# Substitutions in a nanobody designed against a prefoldin alpha subunit

The target was the alpha subunit of prefoldin, a molecular chaperone, from archaea of the class Thermoprotei. The site lay on two helical stretches, Ser-to-Asn on one side and Leu-to-Leu on the other, mixing hydrophobic and charged side chains. All structures and binding outcomes here were computed, and none was measured.

Target sequence: MSKESREEKVAISLGELVARANQLRDYLTILSSQIDTYTSHINELQVTLNTLKNIPDEDVEGLIVLDRLNSAFIPVSISGGWLKTVIVNIGRNYYMKTDREKAVEIINKRLEALRRILNNLRNQYQNMLNEYNTIQQILASIYSQQVQKSSGTQGS

Starting nanobody: QVQLVESGGGLVQAGGSLRLSCAASRSTFSILLMGWYRQAPGKQRELVADILIFGSADYADSVKGRFTIARDNAKNTAYLQMNSLKPEDTAVYYCNAFYKSTGYQDLWGQGTQVTVSS

Predicted starting complex, target first:
Amino acid sequence: MSKESREEKVAISLGELVARANQLRDYLTILSSQIDTYTSHINELQVTLNTLKNIPDEDVEGLIVLDRLNSAFIPVSISGGWLKTVIVNIGRNYYMKTDREKAVEIINKRLEALRRILNNLRNQYQNMLNEYNTIQQILASIYSQQVQKSSGTQGS
Amino acid sequence: QVQLVESGGGLVQAGGSLRLSCAASRSTFSILLMGWYRQAPGKQRELVADILIFGSADYADSVKGRFTIARDNAKNTAYLQMNSLKPEDTAVYYCNAFYKSTGYQDLWGQGTQVTVSS
């Protein structure tokens, strides 16, 4: 095997590394967006779960805000009987009226399913990021050698 | 840059309890997941527990009911309460943080030894 044939294999392998790095960058961008989406859903459901668990089962006086800018508030009372009349989204905008314990159970099951999806996405992201970083280290080493060669041949 | 500062660990008798802490420095980034992995001699590193910002936690089957993970977002600190410790829990425990800056990144702590004697 001649030295020229070996150098051609290295050059082809270099081009393939660059192409793979670009592909991985695109995949990582897509995975990042998916992770953001599922994280947002999980966080919102967790807040709902925490609220359901922590609202007292007695009469509560409060204020309800009429918009997202806190422009006006209406006083409200929440009866302690709310524990039997929780309305929960069970998927595809179907709603169920139920008690607090069943609502908590439904939300927990949704959280478990979303956590499995998020864990899979994170694992994919970690694997692709590790490969991407490995390729970038190789490319950086090659570029350093090429810059050093060019400087050495230009010397004098 | 985010750094993890681990504390806790040590030698404890079977049936005892231990509490690990992991604080993330430089709180300007939102940390998605904080948690612990462990690695026993001759074994692969495995997830022990992790927790999302609003308290959604996941646990390895081997520690469910004995370990509890909690998170203090004001301090960017996670805590692993380990109760009913068994000799099988002996391992180096590594804190992990998964966070977003320009993309998602993993940070790992230096590891802390937990040894459970019979």
């Amino acid at each position: 095997m001649s030295k020229e044939s070996r150098e051609e294999k290295v050059a082809i392998s270099l081009g393939e590394l660059v192409a793979r790095a670009n592909q991985l960058r695109d995949y990582l961008t897509i995975l990042s967006s998916q992770i953001d989406t599922y994280t947002s859903h999980i966080n919102e459901l967790q807040v709902t779960l925490n609220t359901l668990k922590n609202i007292p089962d007695e009469d509560v006086e409060g204020l309800i805000v009429l918009d997202r800018l806190n422009s006006a508030f209406i006083p409200v009372s929440i009866s302690g009987g709310w524990l039997k009349t929780v309305i929960v989204n069970i998927g595809r905008n179907y709603y169920m009226k139920t008690d607090r314990e069943k609502a908590v159970e439904i939300i927990n099951k949704r959280l478990e399913a979303l956590r499995r999806i998020l864990n899979n996405l994170r694992n994919q992201y970690q694997n692709m990021l590790n490969e991407y970083n490995t390729i970038q280290q190789i490319l950086a080493s090659i570029y350093s050698q090429q810059v050093q060669k060019s400087s050495g041949t230009q010397g004098s | 840059q985010v750094q993890l500062v681990e504390s806790g660990g040590g030698l404890v008798q079977a049936g005892g309890s231990l509490r690990l802490s992991c604080a993330a420095s430089r709180s300007t980034f939102s940390i998605l997941l904080m948690g612990w992995y462990r690695q026993a001699p001759g074994k692969q590193r495995e997830l022990v527990a992790d927790i999302l910002i609003f308290g959604s936690a996941d646990y390895a089957d081997s520690v469910k009911g004995r370990f509890t993970i909690a998170r203090d977002n004001a301090k960017n600190t996670a805590y692993l309460q380990m109760n009913s410790l068994k000799p099988e829990d002996t391992a180096v425990y590594y804190c992990n943080a998964f966070y977003k800056s320009t993309g998602y990144q993993d940070l790992w702590g230096q590891g802390t030894q937990v040894t459970v004697s019979s």

Residues were numbered sequentially along each chain, without an antibody numbering scheme. The site spanned target residues 32–50 and 111–129. In the starting model, the binder's CDR2 loop lay against target Ile42, Gln46 and Arg115, while CDR3 covered target Ile35, Asp36, Arg122 and Tyr125. Each trial was built on and compared with the best design so far, called the reference.

## Leu52 to tyrosine, Asp58 to glutamate

The variant with tyrosine in place of Leu52 and glutamate in place of Asp58, modelled with the target, was seemingly a weaker binder. Binder Leu52 had nestled among target Ile42, Arg115 and Leu118, while binder Asp58 only grazed target Arg115. A rigid ring may have crowded the leucine's niche, but no reliable pose emerged to show this. The starting design remained the reference.

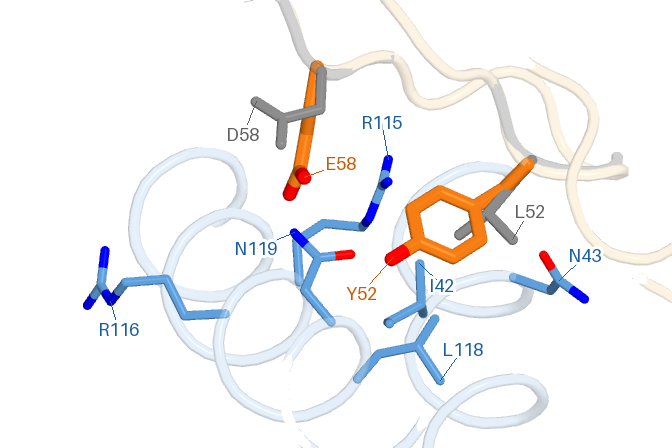
Tyr52 and Glu58 overlaid on the earlier pose near target Ile42, Arg115 and Leu118, with old side chains gray, new ones orange and target residues blue. The close-ups each come from a single predicted structure, whose polar contacts are dashed; only those that persist from model to model count as bonds in the text.

## Tyr104 to arginine, Asp106 to glutamate

Carrying arginine in place of Tyr104 and glutamate in place of Asp106, the binder was predicted to bind far worse than the reference. Binder Tyr104 had rested on target Ser32, Ile35 and Tyr125 and hydrogen-bonded to target Asp36. Binder Asp106 had formed a salt bridge with target Arg122. The variant could not be placed with confidence, so either change could have been responsible, and both were dropped.

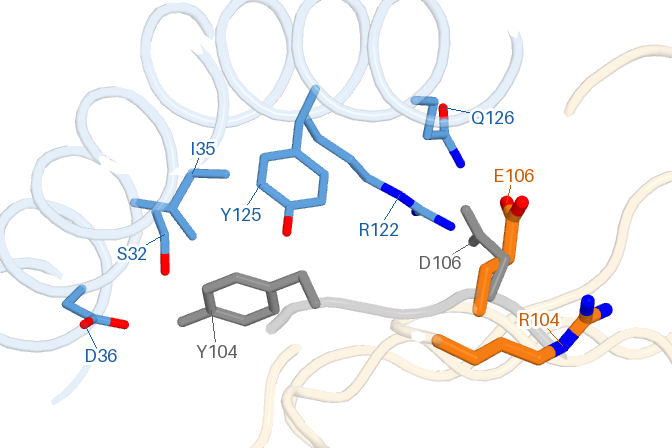
Arg104 and Glu106 overlaid on the earlier pose near target Asp36, Arg122 and Tyr125.

## Phe54 to leucine

With leucine in place of Phe54, the models suggested that the binder might well hold the target more avidly. The CDR2 phenylalanine had lain across target Asn43, Gln46 and Val47, whereas leucine leaned on Asn43 alone. The contacts did not explain the gain, though a smaller hydrophobic group may have sat more easily on this largely polar patch. The variant became the reference.

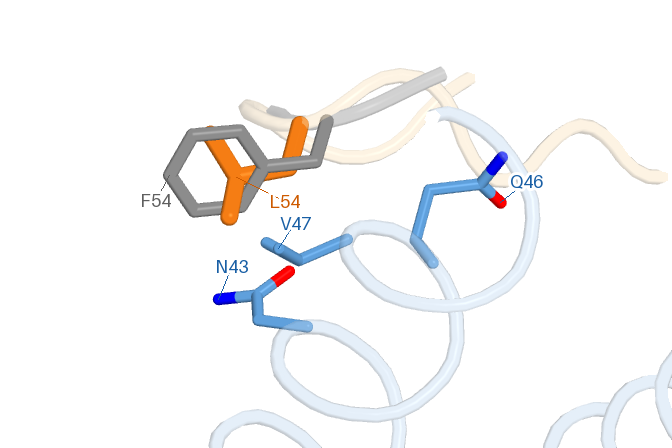
Leucine in place of Phe54, beside target Asn43, Gln46 and Val47.

## Ser56 to asparagine, Asp58 to glutamate

With asparagine in place of Ser56 and glutamate in place of Asp58, the predicted association seemed to improve. Like the serine, binder Asn56 hydrogen-bonded to target Gln46 and Arg115, but it also reached target Ile42. Binder Glu58 kept the aspartate's hydrogen bond to target Asn119 and, being one carbon longer, added packing and a salt bridge with target Arg115. These additions apparently outweighed the loss of a salt bridge between binder Asp50 and target Arg122. Both substitutions were carried forward, their shares unresolved.

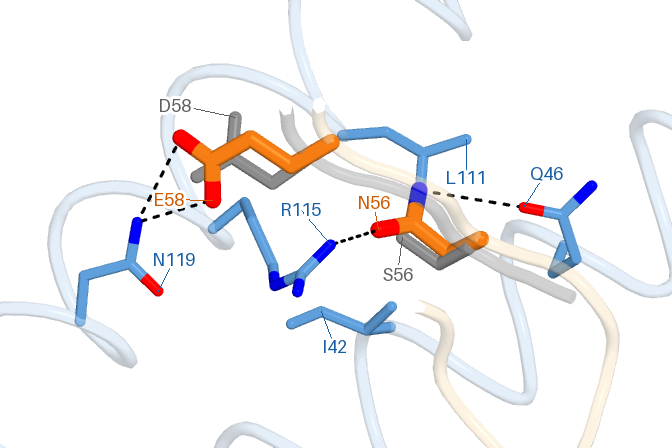
Asn56 and Glu58 with target Ile42, Gln46, Arg115 and Asn119.

## Leu54 to glutamine, Tyr104 to asparagine

The variant with glutamine in place of Leu54 and asparagine in place of Tyr104 was, as modelled, a much weaker binder. Binder Gln54 engaged target Gln46 but left Asn43. Binder Asn104 still touched target Ile35 and hydrogen-bonded to Asp36, yet lost target Ser32 and Tyr125. The pose shifted, costing packing elsewhere and bringing binder Glu58 near the like-charged target Glu112. A small amide probably could not replace the ring's broad surface, although position 54 may also have contributed. Neither change was kept.

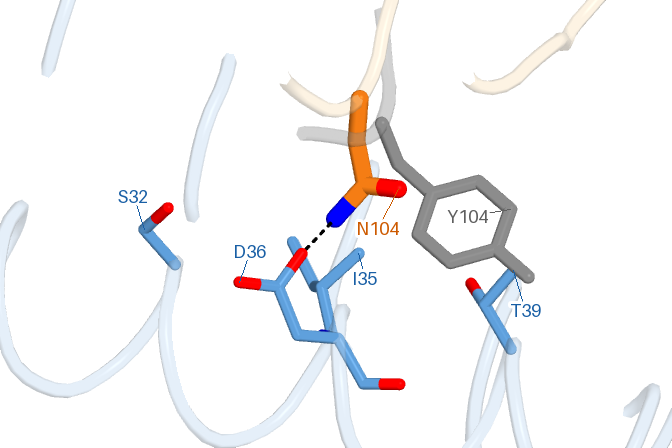
Asparagine in place of Tyr104 near target Ile35 and Asp36, with the old binder overlaid on the new pose.

## Leu52 to serine, Tyr104 to asparagine

Carrying serine in place of Leu52 and asparagine in place of Tyr104, the binder was expected to bind far worse than the reference. It adopted a different pose, in which the new residues merely brushed target Ser13 and Glu7, respectively. Shrinking a large side chain in both CDR2 and CDR3 plausibly left too little to hold the original site. The reference stood.

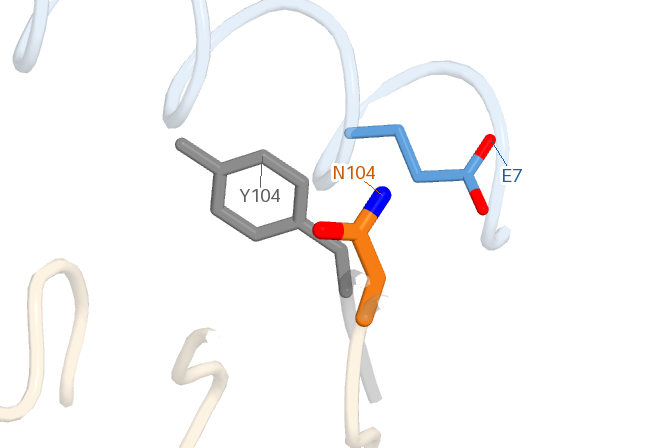
Asparagine in place of Tyr104 near target Glu7, with the old binder overlaid on the new pose.

## Leu54 to glycine, Phe98 to tyrosine

With glycine in place of Leu54 and tyrosine in place of Phe98, predicted avidity for the target fell sharply. Glycine removed the side chain that had met target Asn43 and Gln46, while tyrosine added a hydroxyl to a CDR3 ring lodged against target Ile35 and Arg122. A looser loop or a poorly accommodated hydroxyl could have mattered, but there was no dependable pose to inspect. The pair was discarded.

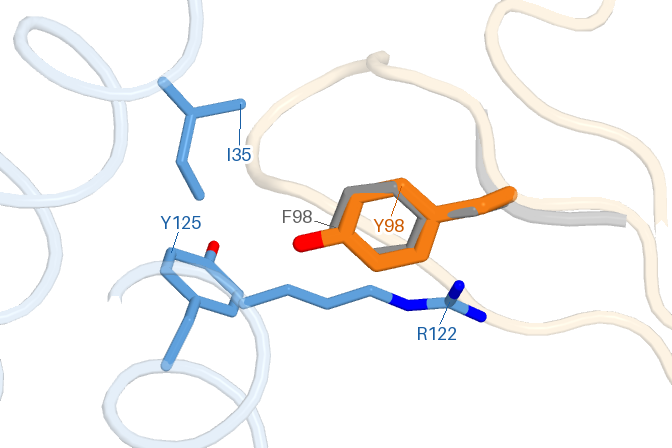
Tyrosine in place of Phe98, overlaid on the earlier pose near target Ile35, Arg122 and Tyr125.

## Phe98 to leucine, Tyr104 to glutamate

With leucine in place of Phe98 and glutamate in place of Tyr104, the computed association deteriorated greatly, and no trustworthy pose was found. Both binder rings that had covered target Ile35 were gone. In the old arrangement, the glutamate would also have faced possible repulsion from target Asp36. The reference was unchanged.

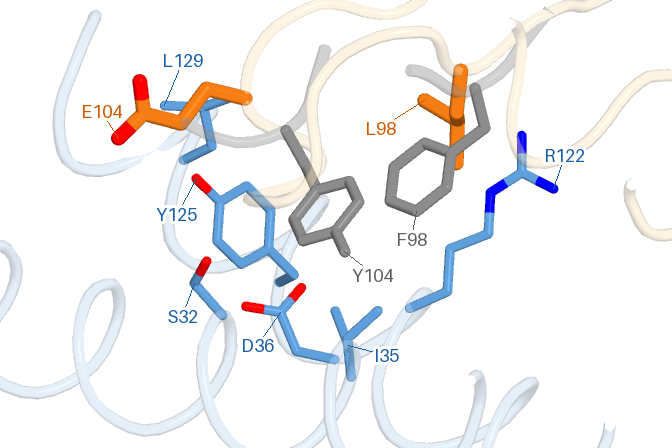
Leu98 and Glu104 overlaid on the earlier pose near target Ile35, Asp36, Arg122 and Tyr125.

## Gly55 to asparagine, Asp106 to glutamine

The variant with asparagine in place of Gly55 and glutamine in place of Asp106 appeared, in the model, to be a weaker binder. Binder position 55 only skimmed target Gln46, before and after. Neutral Gln106 rested against target Gln126 but lost the aspartate's hydrogen bond to it and the salt bridge to target Arg122. Binder Asn56 gained a backbone hydrogen bond to target Arg115. The missing charge seemed the likelier cause, though it was not isolated, and neither substitution was retained.

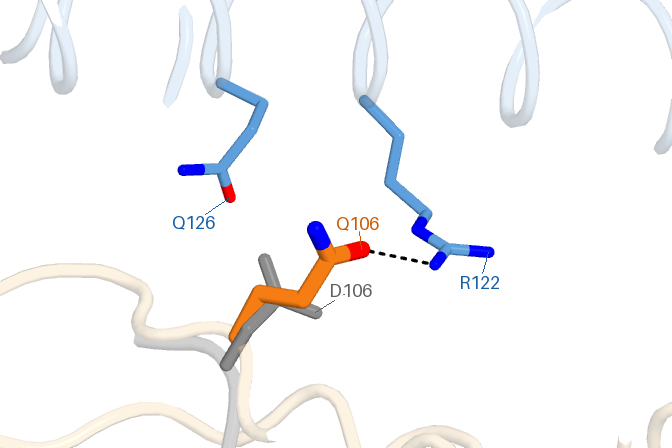
Glutamine in place of Asp106, beside target Arg122 and Gln126.

## Tyr104 to phenylalanine

Carrying phenylalanine in place of Tyr104, the binder was predicted to bind about as well as the reference. It lost contact with target Asp36 but kept its packing on target Ser32, Ile35 and Tyr125 and its backbone hydrogen bond to Tyr125. This single substitution suggested that the hydroxyl was dispensable so long as the ring remained. Tyrosine stayed in the reference.

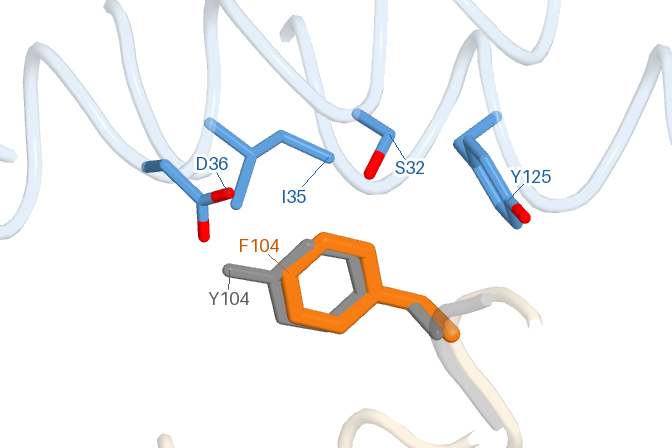
Phenylalanine in place of Tyr104, with target Ser32, Ile35, Asp36 and Tyr125.

## Leu52 to methionine, Ile53 to asparagine

With methionine in place of Leu52 and asparagine in place of Ile53, the modelled binder looked likely to hold the target more avidly. Binder Met52 kept the contacts with target Ile42, Arg115 and Leu118 and extended to Thr39. Binder Asn53 hydrogen-bonded to target Asn43, which isoleucine had scarcely reached. A flexible hydrophobic chain between the helices and an amide facing another amide could each have helped. Both entered the reference.

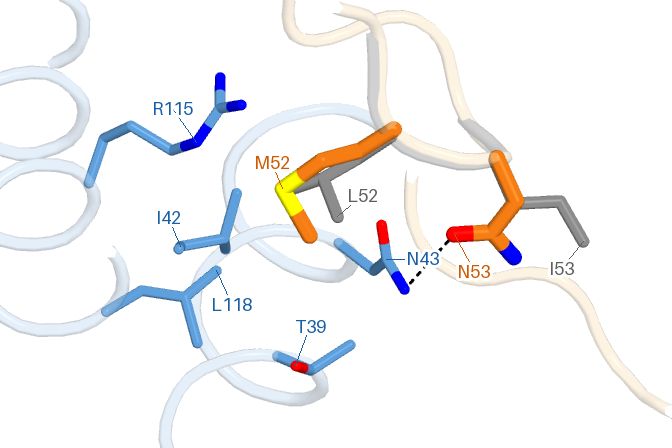
Met52 and Asn53 with target Thr39, Ile42, Asn43, Arg115 and Leu118.

## Leu33 to phenylalanine

With phenylalanine in place of Leu33, the predicted association seemed to hold. The CDR1 leucine had touched target Arg122, and the larger ring reached target Arg115 and Leu118 as well. There was apparently room for it, but the extra contact brought no clear benefit, so leucine stayed.

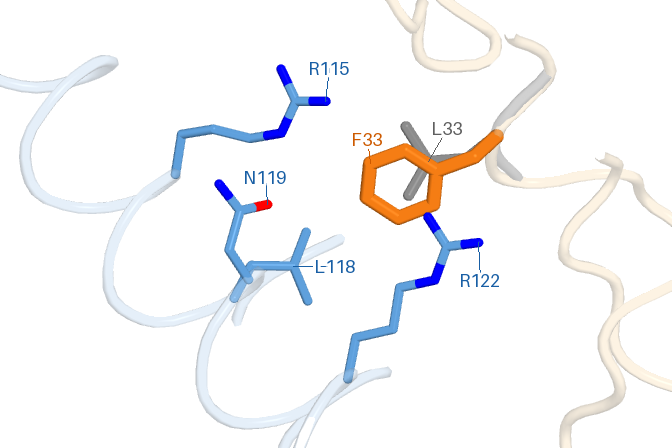
Phenylalanine in place of Leu33, near target Arg115, Leu118 and Arg122.

## Leu54 to serine, Tyr104 to asparagine

The variant with serine in place of Leu54 and asparagine in place of Tyr104 was computed to be a far weaker binder. Binder Ser54 gained a hydrogen bond to target Asn43 and contact with Gln46. Binder Asn104 hydrogen-bonded to target Ser32, but lost target Ile35 and Asp36 and the backbone bond to Tyr125. New polar contacts apparently did not compensate for the two larger side chains, and the pair was set aside.

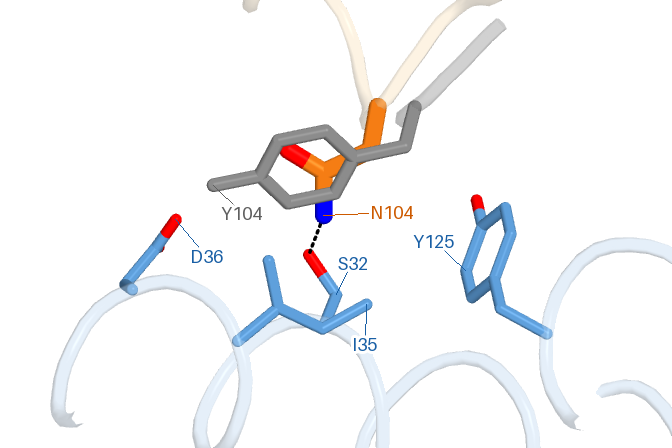
Asparagine in place of Tyr104, with target Ser32, Ile35, Asp36 and Tyr125.

## Met52 to alanine, Tyr104 to leucine

Carrying alanine in place of Met52 and leucine in place of Tyr104, the binder was predicted to bind much worse than the reference, with no convincing pose. Alanine was probably too short to span target Ile42 and Leu118, and leucine lacked the flat face that had met target Ile35 and Tyr125. Whether leucine alone would have been tolerated remained open. Neither was adopted.

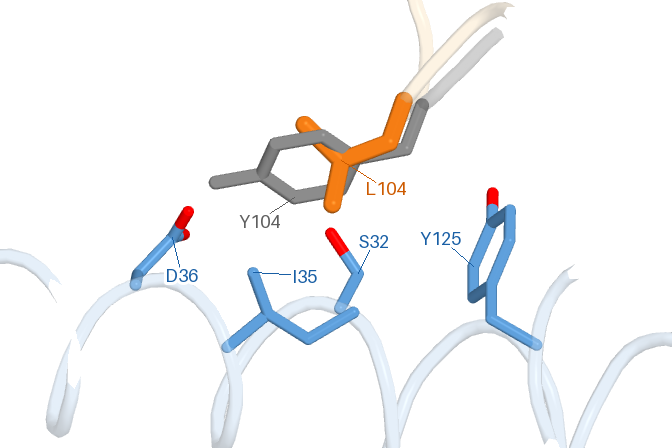
Leucine in place of Tyr104, overlaid on the earlier pose near target Ile35 and Tyr125.

## Leu54 to serine, Lys100 to histidine

With serine in place of Leu54 and histidine in place of Lys100, the binder was expected to hold the target far less avidly. Binder Leu54 had leaned on target Asn43, and binder Lys100 had formed a salt bridge with target Asp36. In a different pose, Ser54 just grazed target Asn120 and Gln124, and His100 target His41. Histidine, shorter and mostly neutral, would be a poor stand-in for lysine, but the serine may have shared the blame. The reference stood.

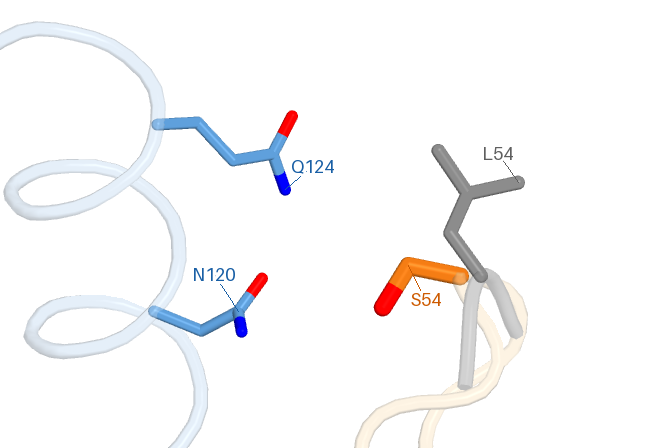
Serine in place of Leu54 near target Asn120 and Gln124, with the old binder overlaid on the new pose.

## The resulting design

The best design carried Met52, Asn53, Leu54, Asn56 and Glu58, all in CDR2. It was predicted to bind far better than the starting nanobody, with moderate confidence in the modelled interface.

Final sequence: QVQLVESGGGLVQAGGSLRLSCAASRSTFSILLMGWYRQAPGKQRELVADIMNLGNAEYADSVKGRFTIARDNAKNTAYLQMNSLKPEDTAVYYCNAFYKSTGYQDLWGQGTQVTVSS

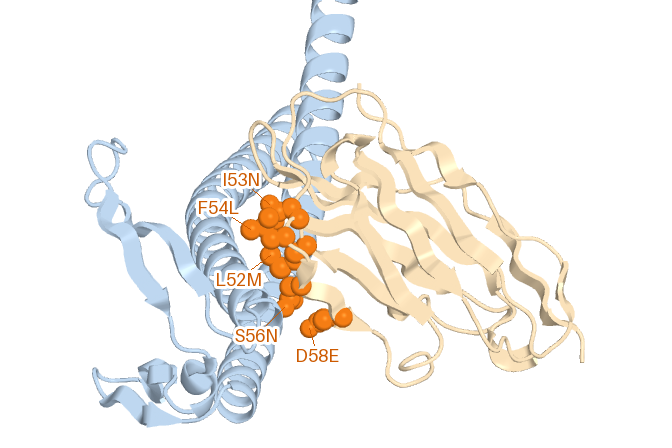
The final complex, with the target pale blue, the binder pale orange and side chains differing from the start as orange spheres.

## What this target wants from a binder

The predictions favored hydrophobic cover in two places. One was a flexible chain at binder position 52, against target Ile42 and Leu118. The other was aromatic rings at binder positions 98 and 104, over target Ile35, with tyrosine or phenylalanine serving at 104. Around these, they favored leucine at binder position 54, amides at 53 and 56 facing target Asn43 and Gln46, and complementary charges: binder Asp50 and Glu58 near target Arg115, binder Asp106 at target Arg122, and binder Lys100 at target Asp36.

The models disfavored variants that lost the ring at binder position 104, put a ring or a tiny residue at 52, made 54 polar or glycine, or removed the charge at 100 or 106. Each of those changes came paired with another, so these cautions were inferences. Extra contact alone, as with phenylalanine at binder position 33, did not ensure better predicted binding.